Nanobody replacements against a Thermomonosporaceae thioesterase family protein

The target is a thioesterase family protein from Thermomonosporaceae, or possibly one domain of it.

Target sequence: MGSPEAFFTVDGDAFVPGRQALGPWGAEVMNGRVVGAIAARTLERDHGDPALLPARLTVDLLRPAAMAPLTVTTSLVREGRRIRVADAELHQNGKLIARVTTVFLRRSAEPPGDVWAPNDPLQAPLPSPTDSIDDGSVFMVAFSENEDGAKRHDLIWEGAERHSAWLREVRPLVEGEELTPFIRVALAGDIISPLTNWGSEGLQFINADYTIALSRLPDGPDIAMQALKHLSADGISTGSATLFDHRGPIGTCTVIALANTAADFTIADR

Starting nanobody: QVQLVESGGGLVQVGGSLRLSCVVSGSAFSSLSVGWYRQAPGKRREMVADILGGGGIDYAGSVKGRFTISRDNAKKTSYLQMNNVKPEDTGVYYCRLYFFSSYWGQGTQVTVSS

Structure prediction before any mutation:
Amino acid sequence: MGSPEAFFTVDGDAFVPGRQALGPWGAEVMNGRVVGAIAARTLERDHGDPALLPARLTVDLLRPAAMAPLTVTTSLVREGRRIRVADAELHQNGKLIARVTTVFLRRSAEPPGDVWAPNDPLQAPLPSPTDSIDDGSVFMVAFSENEDGAKRHDLIWEGAERHSAWLREVRPLVEGEELTPFIRVALAGDIISPLTNWGSEGLQFINADYTIALSRLPDGPDIAMQALKHLSADGISTGSATLFDHRGPIGTCTVIALANTAADFTIADR
Amino acid sequence: QVQLVESGGGLVQVGGSLRLSCVVSGSAFSSLSVGWYRQAPGKRREMVADILGGGGIDYAGSVKGRFTISRDNAKKTSYLQMNNVKPEDTGVYYCRLYFFSSYWGQGTQVTVSS
């Protein structure tokens, strides 16, 4: 097994994408999940604290990110004893391509009493140690629920069933840096769009955002996502999912997306 | 189950042409990226050409202008047209289907002779 190449290298103030950062939307279009992740990495480095949970990450994907150097600038929005809010802006060639916010919350003791919580266990089994690809990484194992439990897919989801996946990122985000639990969540979060939007005709939506809300960071490298809801009207969808680690639920994720079919390119030329 | 079946390999003279085909069954096709990779004896597998799910196309520098990748979504088939082949094009050519994870064909041998 060779070592996976990082998504980015650093050149001065810029993050330079490698080919592995390429997304599925165009020959020179960066994957949205690494856009969110490099913002999360920078927010955590600039404004994080071990006593504070990065409890919410909101990523607005304003323009397609090119396969070109990008910069991340952060600013502190609020500094309080129990809450910190920081923003990131991502630019390429002087254009704002993404806006990102992280809300950090101080950990404390659990309050007394009980609050209703759903009992909706993840049915997808853990990936096997033999799940790998030729470059020696296991990124994602996809599942759908049916009457007989979780059905594993050889490659990607099919059909209009309830989808789920286990994810393990083994590729460094930035060369020479280890993935933190928060970065792993940020890399996973963009997958909510294909997870909740994949239907009988494949993937017919492209997301404009995603938001992750956590009560705790994941233990270990494996994160699961299980679709909870998909709603659509007039070419606009919303989706939600639960995030898991091996110990159970860790948070939720939401997404909004636009219809994006082959016919849309023809219509858009008008 | 997903199957990728390459065909069209064989012996070709330097300067000649060859067309490889990869038929995909058991999976959705049009939303996924497809590619051709090759492995020469004693070397690592390398990308030759990719068509992304969104339609973008990428070529290795060593084949740009000589090779053309295309796809037919209705037939779930990927093609690699190899023109003006050179000795360094010799190797086993693999079809790749991917989005997050990859699936590979068994490969087809291309041998360029002088």

The site consists mostly of loops, including the target's Leu22 to Ala27 and Asp154 to Glu158, with some helix and strand nearby. The nanobody approaches it mainly through its binding loops, CDR1, CDR2 and CDR3. Numbering runs sequentially along each chain and follows no antibody scheme.

All structures and binding effects here are computed, not measured, and may be mistaken. Each candidate makes one replacement in the template, the best design so far, which is initially the starting nanobody.

1. The candidate p.Leu97Phe changes a CDR3 leucine that rests against the target's Leu155. With this replacement, the target is predicted to find the nanobody a looser partner, and the template stands. No reliable bound structure emerges, so there are no new contacts to inspect. The larger, stiffer ring may not fit where leucine does.

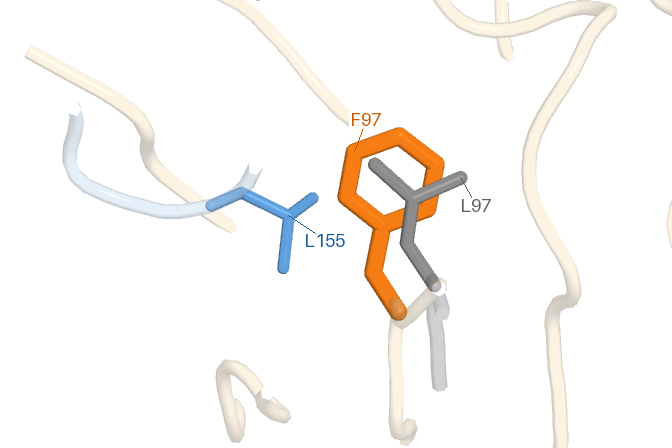
The site of p.Leu97Phe beside target Leu155, with the old side chain gray, the new one orange and target residues blue. Throughout, dashed lines are the polar contacts of just the one model drawn; the text counts only contacts that most of the models share.

2. In CDR1, p.Leu32Lys replaces a leucine lying against the target's Ile156. It is expected to weaken binding and is dropped. Here too the model cannot place the nanobody with confidence. A plausible cause is the cost of putting a charge against a hydrophobic surface.

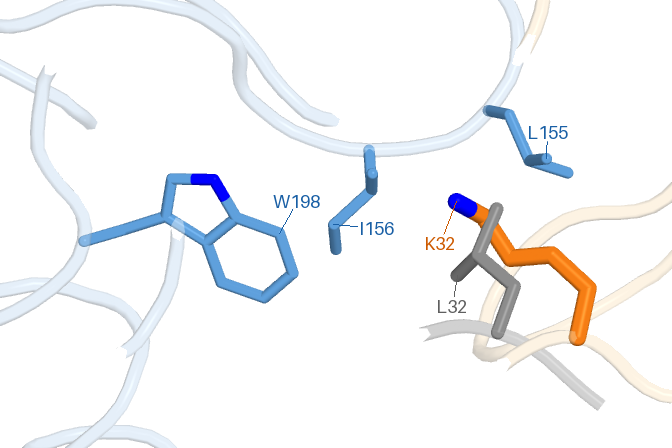
The site of p.Leu32Lys with target Leu155, Ile156 and Trp198.

3. The replacement p.Leu52Phe alters a CDR2 residue that contacts the target's Leu22 and Gly26. The model expects binding to rise, and this candidate becomes the template. Phenylalanine keeps those partners and adds Pro24, Trp25 and Ala27, suggesting that a broad ring covers this loop better. Elsewhere, the nanobody's Leu32 gains contact with target Leu155, while its Gly54 loses a backbone hydrogen bond to Pro24.

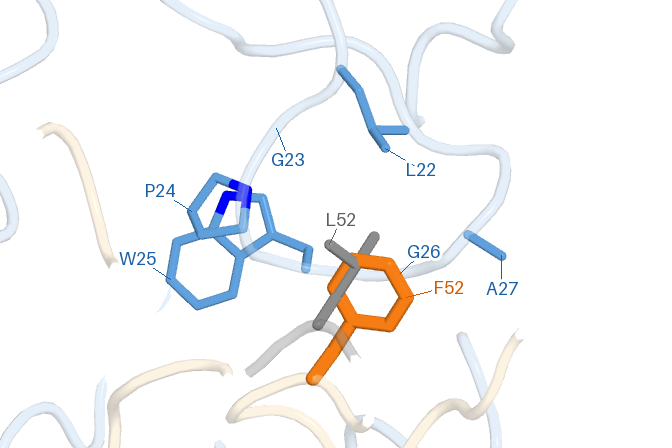
The site of p.Leu52Phe with the target loop from Leu22 to Ala27.

4. Next, p.Ala28Ser changes a CDR1 alanine whose backbone hydrogen-bonds to the target's Glu158. Swapped into the template, it does not appreciably alter predicted binding and is not kept. Serine makes the same bond, as one would expect of an interaction that needs no side chain. The nanobody's Leu32 loses its contact with target Leu155.

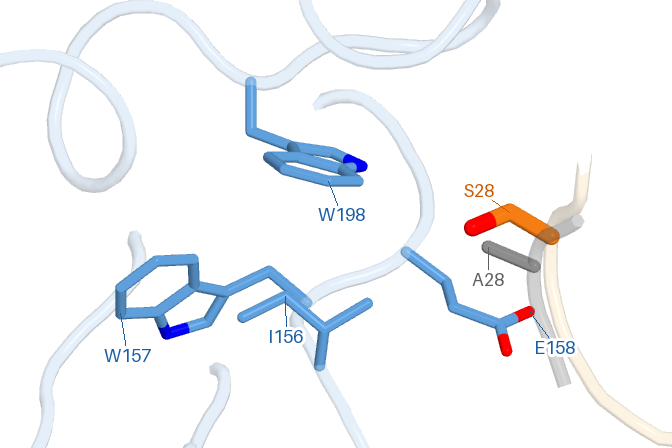
The site of p.Ala28Ser with target Ile156, Trp157, Glu158 and Trp198.

5. The candidate p.Ser33Met lengthens a nanobody side chain that only grazes the target's Pro24. If it is built in, the target should find an essentially unchanged partner, according to the model, so the template stays. Methionine makes no lasting contact with the target, and its extra length apparently goes unused, although the nanobody's Tyr103 now meets target Leu155.

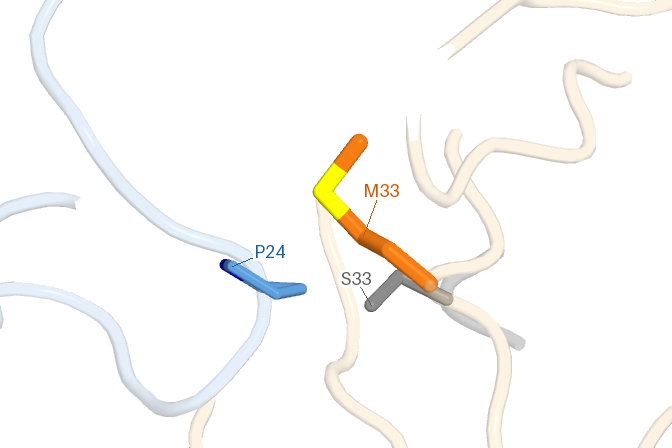
The site of p.Ser33Met with target Pro24.

6. In CDR3, p.Ser101Val replaces a serine that, in this template, only brushes the target's Ser137 to Met140 and Leu155. It is expected to leave binding about as it is, and Ser101 remains. Valine sits just as loosely near Asp134, Val138, Met140 and Leu155, so little seems to be gained or lost.

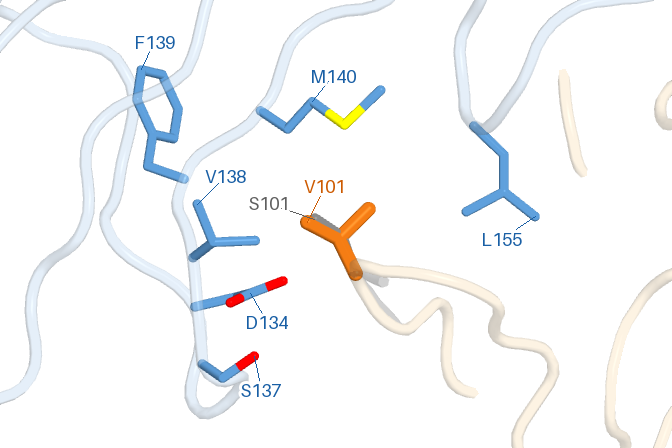
The site of p.Ser101Val with target Asp134, Ser137 to Met140 and Leu155.

7. At the same lightly engaged serine, p.Ser101Thr keeps the hydroxyl and adds a methyl group. The model expects binding to hold, and the template is unchanged. Threonine only skims the target's Ser137, Val138, Met140 and Leu155, and the methyl apparently finds nothing useful to fill.

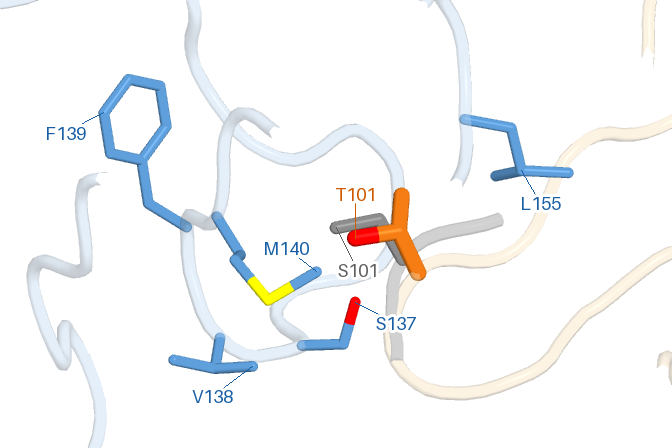
The site of p.Ser101Thr with target Ser137 to Met140 and Leu155.

8. The replacement p.Asp58Gly removes a CDR2 side chain that lies against the target's Ala27 here and pairs with Arg19 in the starting complex. The change makes little difference to predicted binding and is set aside. Glycine hardly reaches Ala27, and the nanobody's Leu32 leaves target Trp198. The aspartate seems to contribute little in this template.

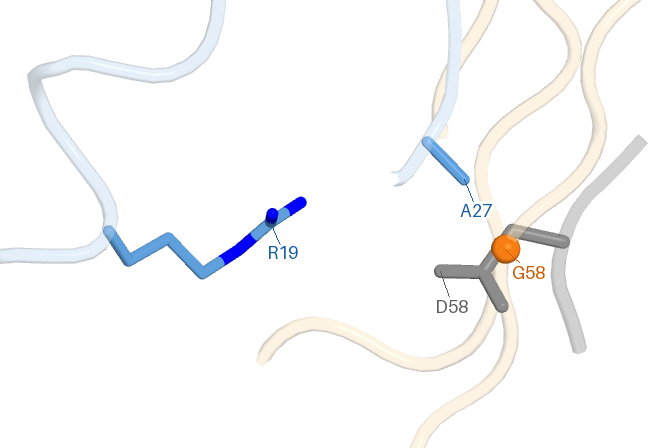
The site of p.Asp58Gly with target Arg19 and Ala27.

9. With p.Phe99Tyr, a hydroxyl is added to a CDR3 ring nestled among the target's Pro24, Ile156, Pro194, Trp198 and Leu203. The target is predicted to find this an equivalent partner, and Phe99 stays. Tyrosine retains all those contacts except Ile156, suggesting that the shared ring does the work. The nanobody's Gly54 regains its backbone bond to Pro24, while its Leu32 loses Leu155.

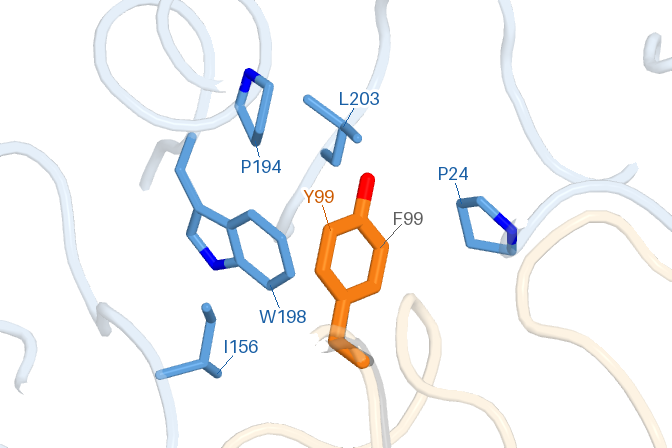
The site of p.Phe99Tyr with target Pro24, Ile156, Pro194, Trp198 and Leu203.

10. In CDR2, p.Gly54Gln adds a side chain where glycine only skirts the target's Pro24, Trp25, Phe265 and Thr266. It is expected to leave binding much the same and is not adopted. Glutamine does lie against Trp25 and Phe265 and hydrogen-bonds to the backbone of Leu203. Why these contacts bring no benefit is unclear, though immobilizing a long, flexible side chain has a cost.

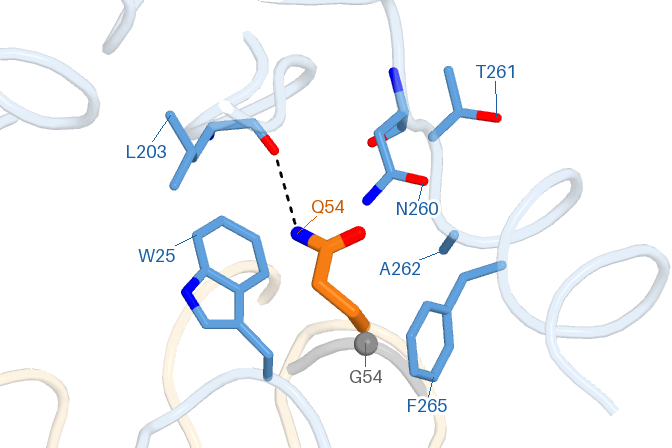
The site of p.Gly54Gln with target Trp25, Leu203, Ala262 and Phe265.

11. The candidate p.Gly53Ile changes the neighboring glycine, which has only glancing contact with the target's Pro24 and Phe265. The model expects binding to rise, and the template now carries Ile53 alongside Phe52. Isoleucine presses against Pro24 and Trp25, and its backbone hydrogen-bonds to that of Pro24. Covering these rings, and perhaps stiffening CDR2, may explain the gain. Other contacts shift too: the nanobody's Ser33 and Tyr98 reach Pro24 as Phe99 leaves it, Tyr103 meets Leu155, and Leu32 loses Ile156 and Trp198.

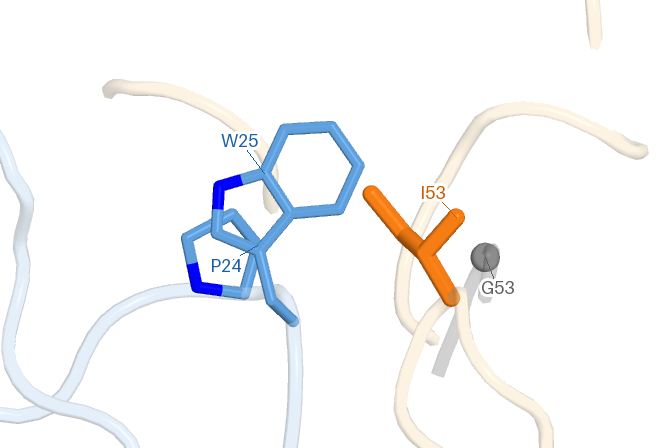
The site of p.Gly53Ile with target Pro24 and Trp25.

12. The replacement p.Phe52Gln puts a polar amide in place of the ring spanning the target's Leu22 and Pro24 to Ala27. Swapped into the template, it sharply impairs predicted binding and is discarded. Glutamine keeps Leu22 and Gly26 and hydrogen-bonds to the backbone of Ala27, but gives up Pro24 and Trp25. Leucine also misses those rings, so covering them is probably phenylalanine's advantage. Farther off, some hydrophobic contacts form, while the nanobody's Val2 and Ser27 lose bonds to target Asp154 and Glu158, respectively.

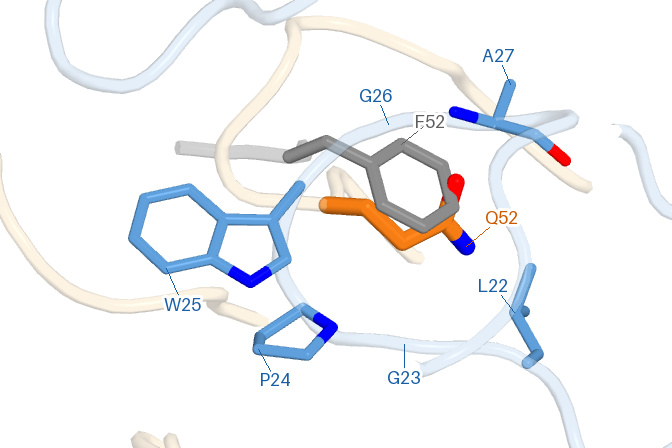
The site of p.Phe52Gln with the target loop from Leu22 to Ala27.

13. In CDR3, p.Phe100Met replaces a ring surrounded by the target's Met140, Ile156, Trp157, Ile191 and Pro194. With methionine here, the target is predicted to find a comparable partner, and Phe100 is retained. Only Met140 and Ile191 remain in contact. A flexible hydrophobic chain may suffice, or new contacts from the nanobody's Gln1 to target Arg152 and Asp154 may offset the loss.

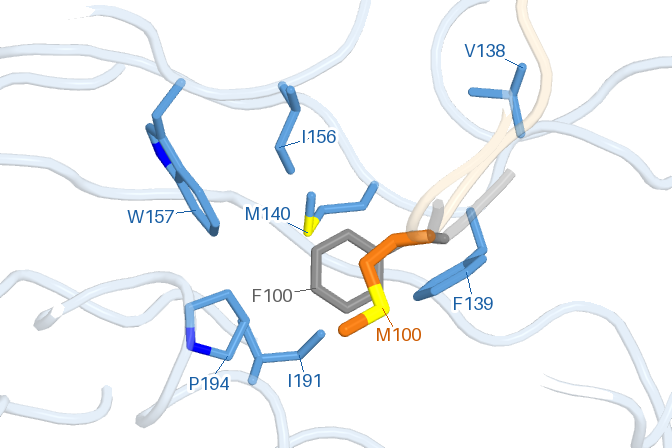
The site of p.Phe100Met with target Met140, Ile156, Trp157, Ile191 and Pro194.

14. The candidate p.Gly54Asp changes a CDR2 glycine whose backbone now hydrogen-bonds to that of the target's Trp25. It is expected to improve binding and becomes the template. Aspartate keeps the bond and settles against Trp25 and Phe265, while the nanobody's Phe99 returns to Pro24 and its Ser27 loses the bond to Glu158. Glutamine reaches the same rings without benefit in the earlier template, so the shorter side chain, the neighboring Ile53, or both may matter.

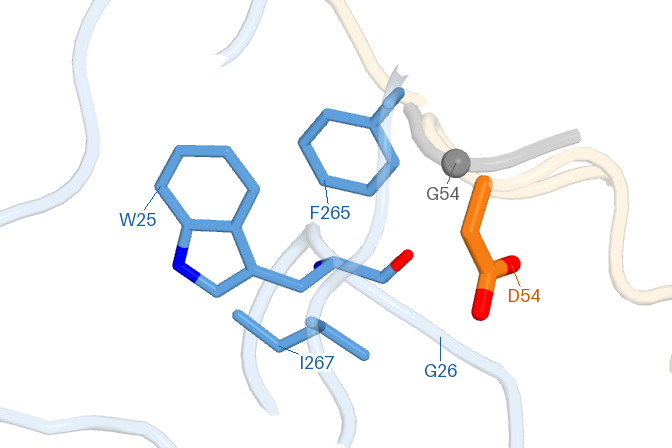
The site of p.Gly54Asp with target Trp25, Gly26, Phe265 and Ile267.

15. Here p.Ser101Val is made in the current template, where the serine hydrogen-bonds to the backbone of the target's Val138. The model expects binding to fall, so Ser101 stays. Valine leans on Met140 but has no hydroxyl to make that bond. This may explain the contrast with candidate 6, where serine has no such bond to lose.

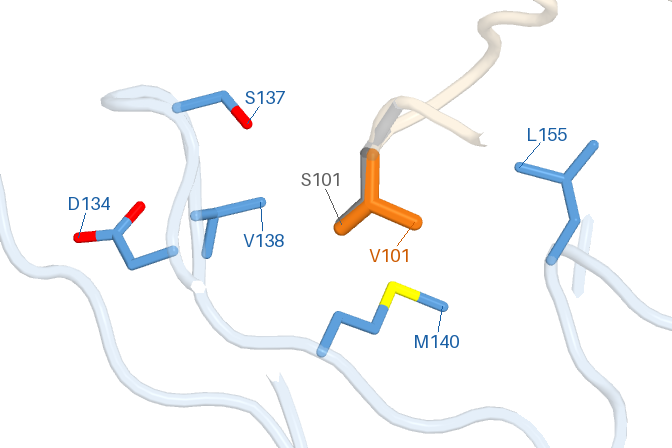
The site of p.Ser101Val with target Asp134, Ser137, Val138, Met140 and Leu155.

16. The replacement p.Asp54Asn removes the charge from a residue that contacts the target's Trp25 and Phe265 and shares a backbone bond with Trp25. The swap leaves predicted binding about level, and Asp54 is kept. Asparagine preserves these interactions and adds a side-chain hydrogen bond to the Trp25 backbone. Size and shape therefore seem more important here than charge.

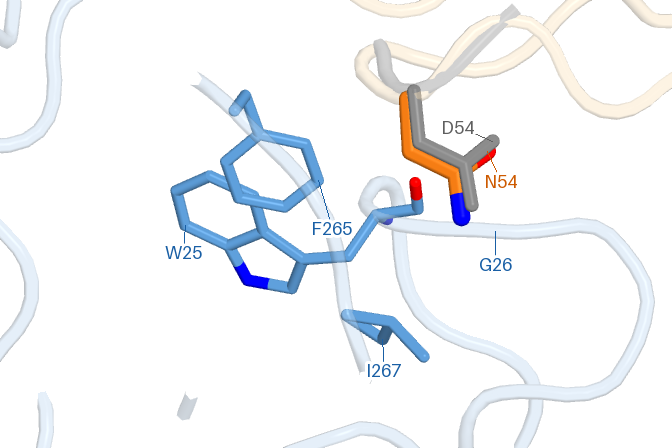
The site of p.Asp54Asn with target Trp25, Gly26, Phe265 and Ile267.

17. In CDR1, p.Ala28Ser now replaces an alanine that only brushes the target's Trp198, Glu201 and Gly202. The model expects the target to find an unchanged partner, and the template stands. Serine bonds to Glu158 through backbone and side chain and touches Trp198. However, the nanobody's Leu97 loses Leu155 and its Ser102 loses a hydrogen bond to Asp135, which may cancel any gain.

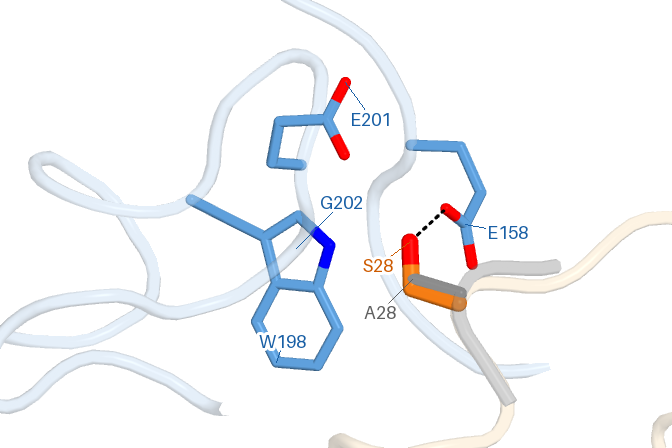
The site of p.Ala28Ser with target Glu158, Trp198, Glu201 and Gly202.

The best design is candidate 14, which carries p.Leu52Phe, p.Gly53Ile and p.Gly54Asp. It is predicted to bind far better than the starting nanobody, and its interface is modelled with confidence.

Final nanobody: QVQLVESGGGLVQVGGSLRLSCVVSGSAFSSLSVGWYRQAPGKRREMVADIFIDGGIDYAGSVKGRFTISRDNAKKTSYLQMNNVKPEDTGVYYCRLYFFSSYWGQGTQVTVSS

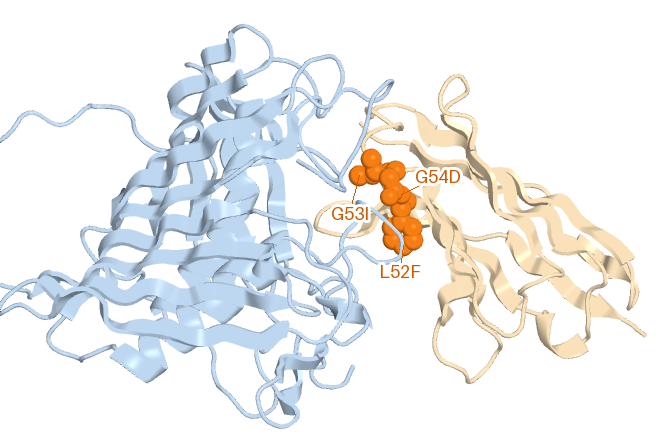
The whole final complex, with the target pale blue, the nanobody pale orange and the side chains that differ from the start as orange spheres.

The predictions favor a binder that closely covers the target's Leu22 to Ala27 loop, especially Pro24 and Trp25. In this nanobody, that means an aromatic ring at 52, a branched hydrophobic residue at 53 and a short aspartate or asparagine at 54, with the backbones of 53 and 54 bonded to the loop.

In CDR3, the modelled interface rests on phenylalanine or tyrosine at 99, facing the target's Pro194, Trp198 and Leu203, and phenylalanine or methionine at 100, facing Met140 and Ile191. The predictions also favor keeping leucines at 32 and 97 near target Leu155, and serine at 101 where it can bond to the target backbone. The nanobody's Asp50 and Asp58 pair with target Arg19, and its Arg96 with Asp135, but Asp58 appears dispensable in an earlier template and the other pairings are untested. Positions 28 and 33 seem tolerant of the replacements tried.

The predictions argue most strongly against glutamine at 52, and also against lysine at 32, phenylalanine at 97 and, once CDR2 is remodelled, valine at 101.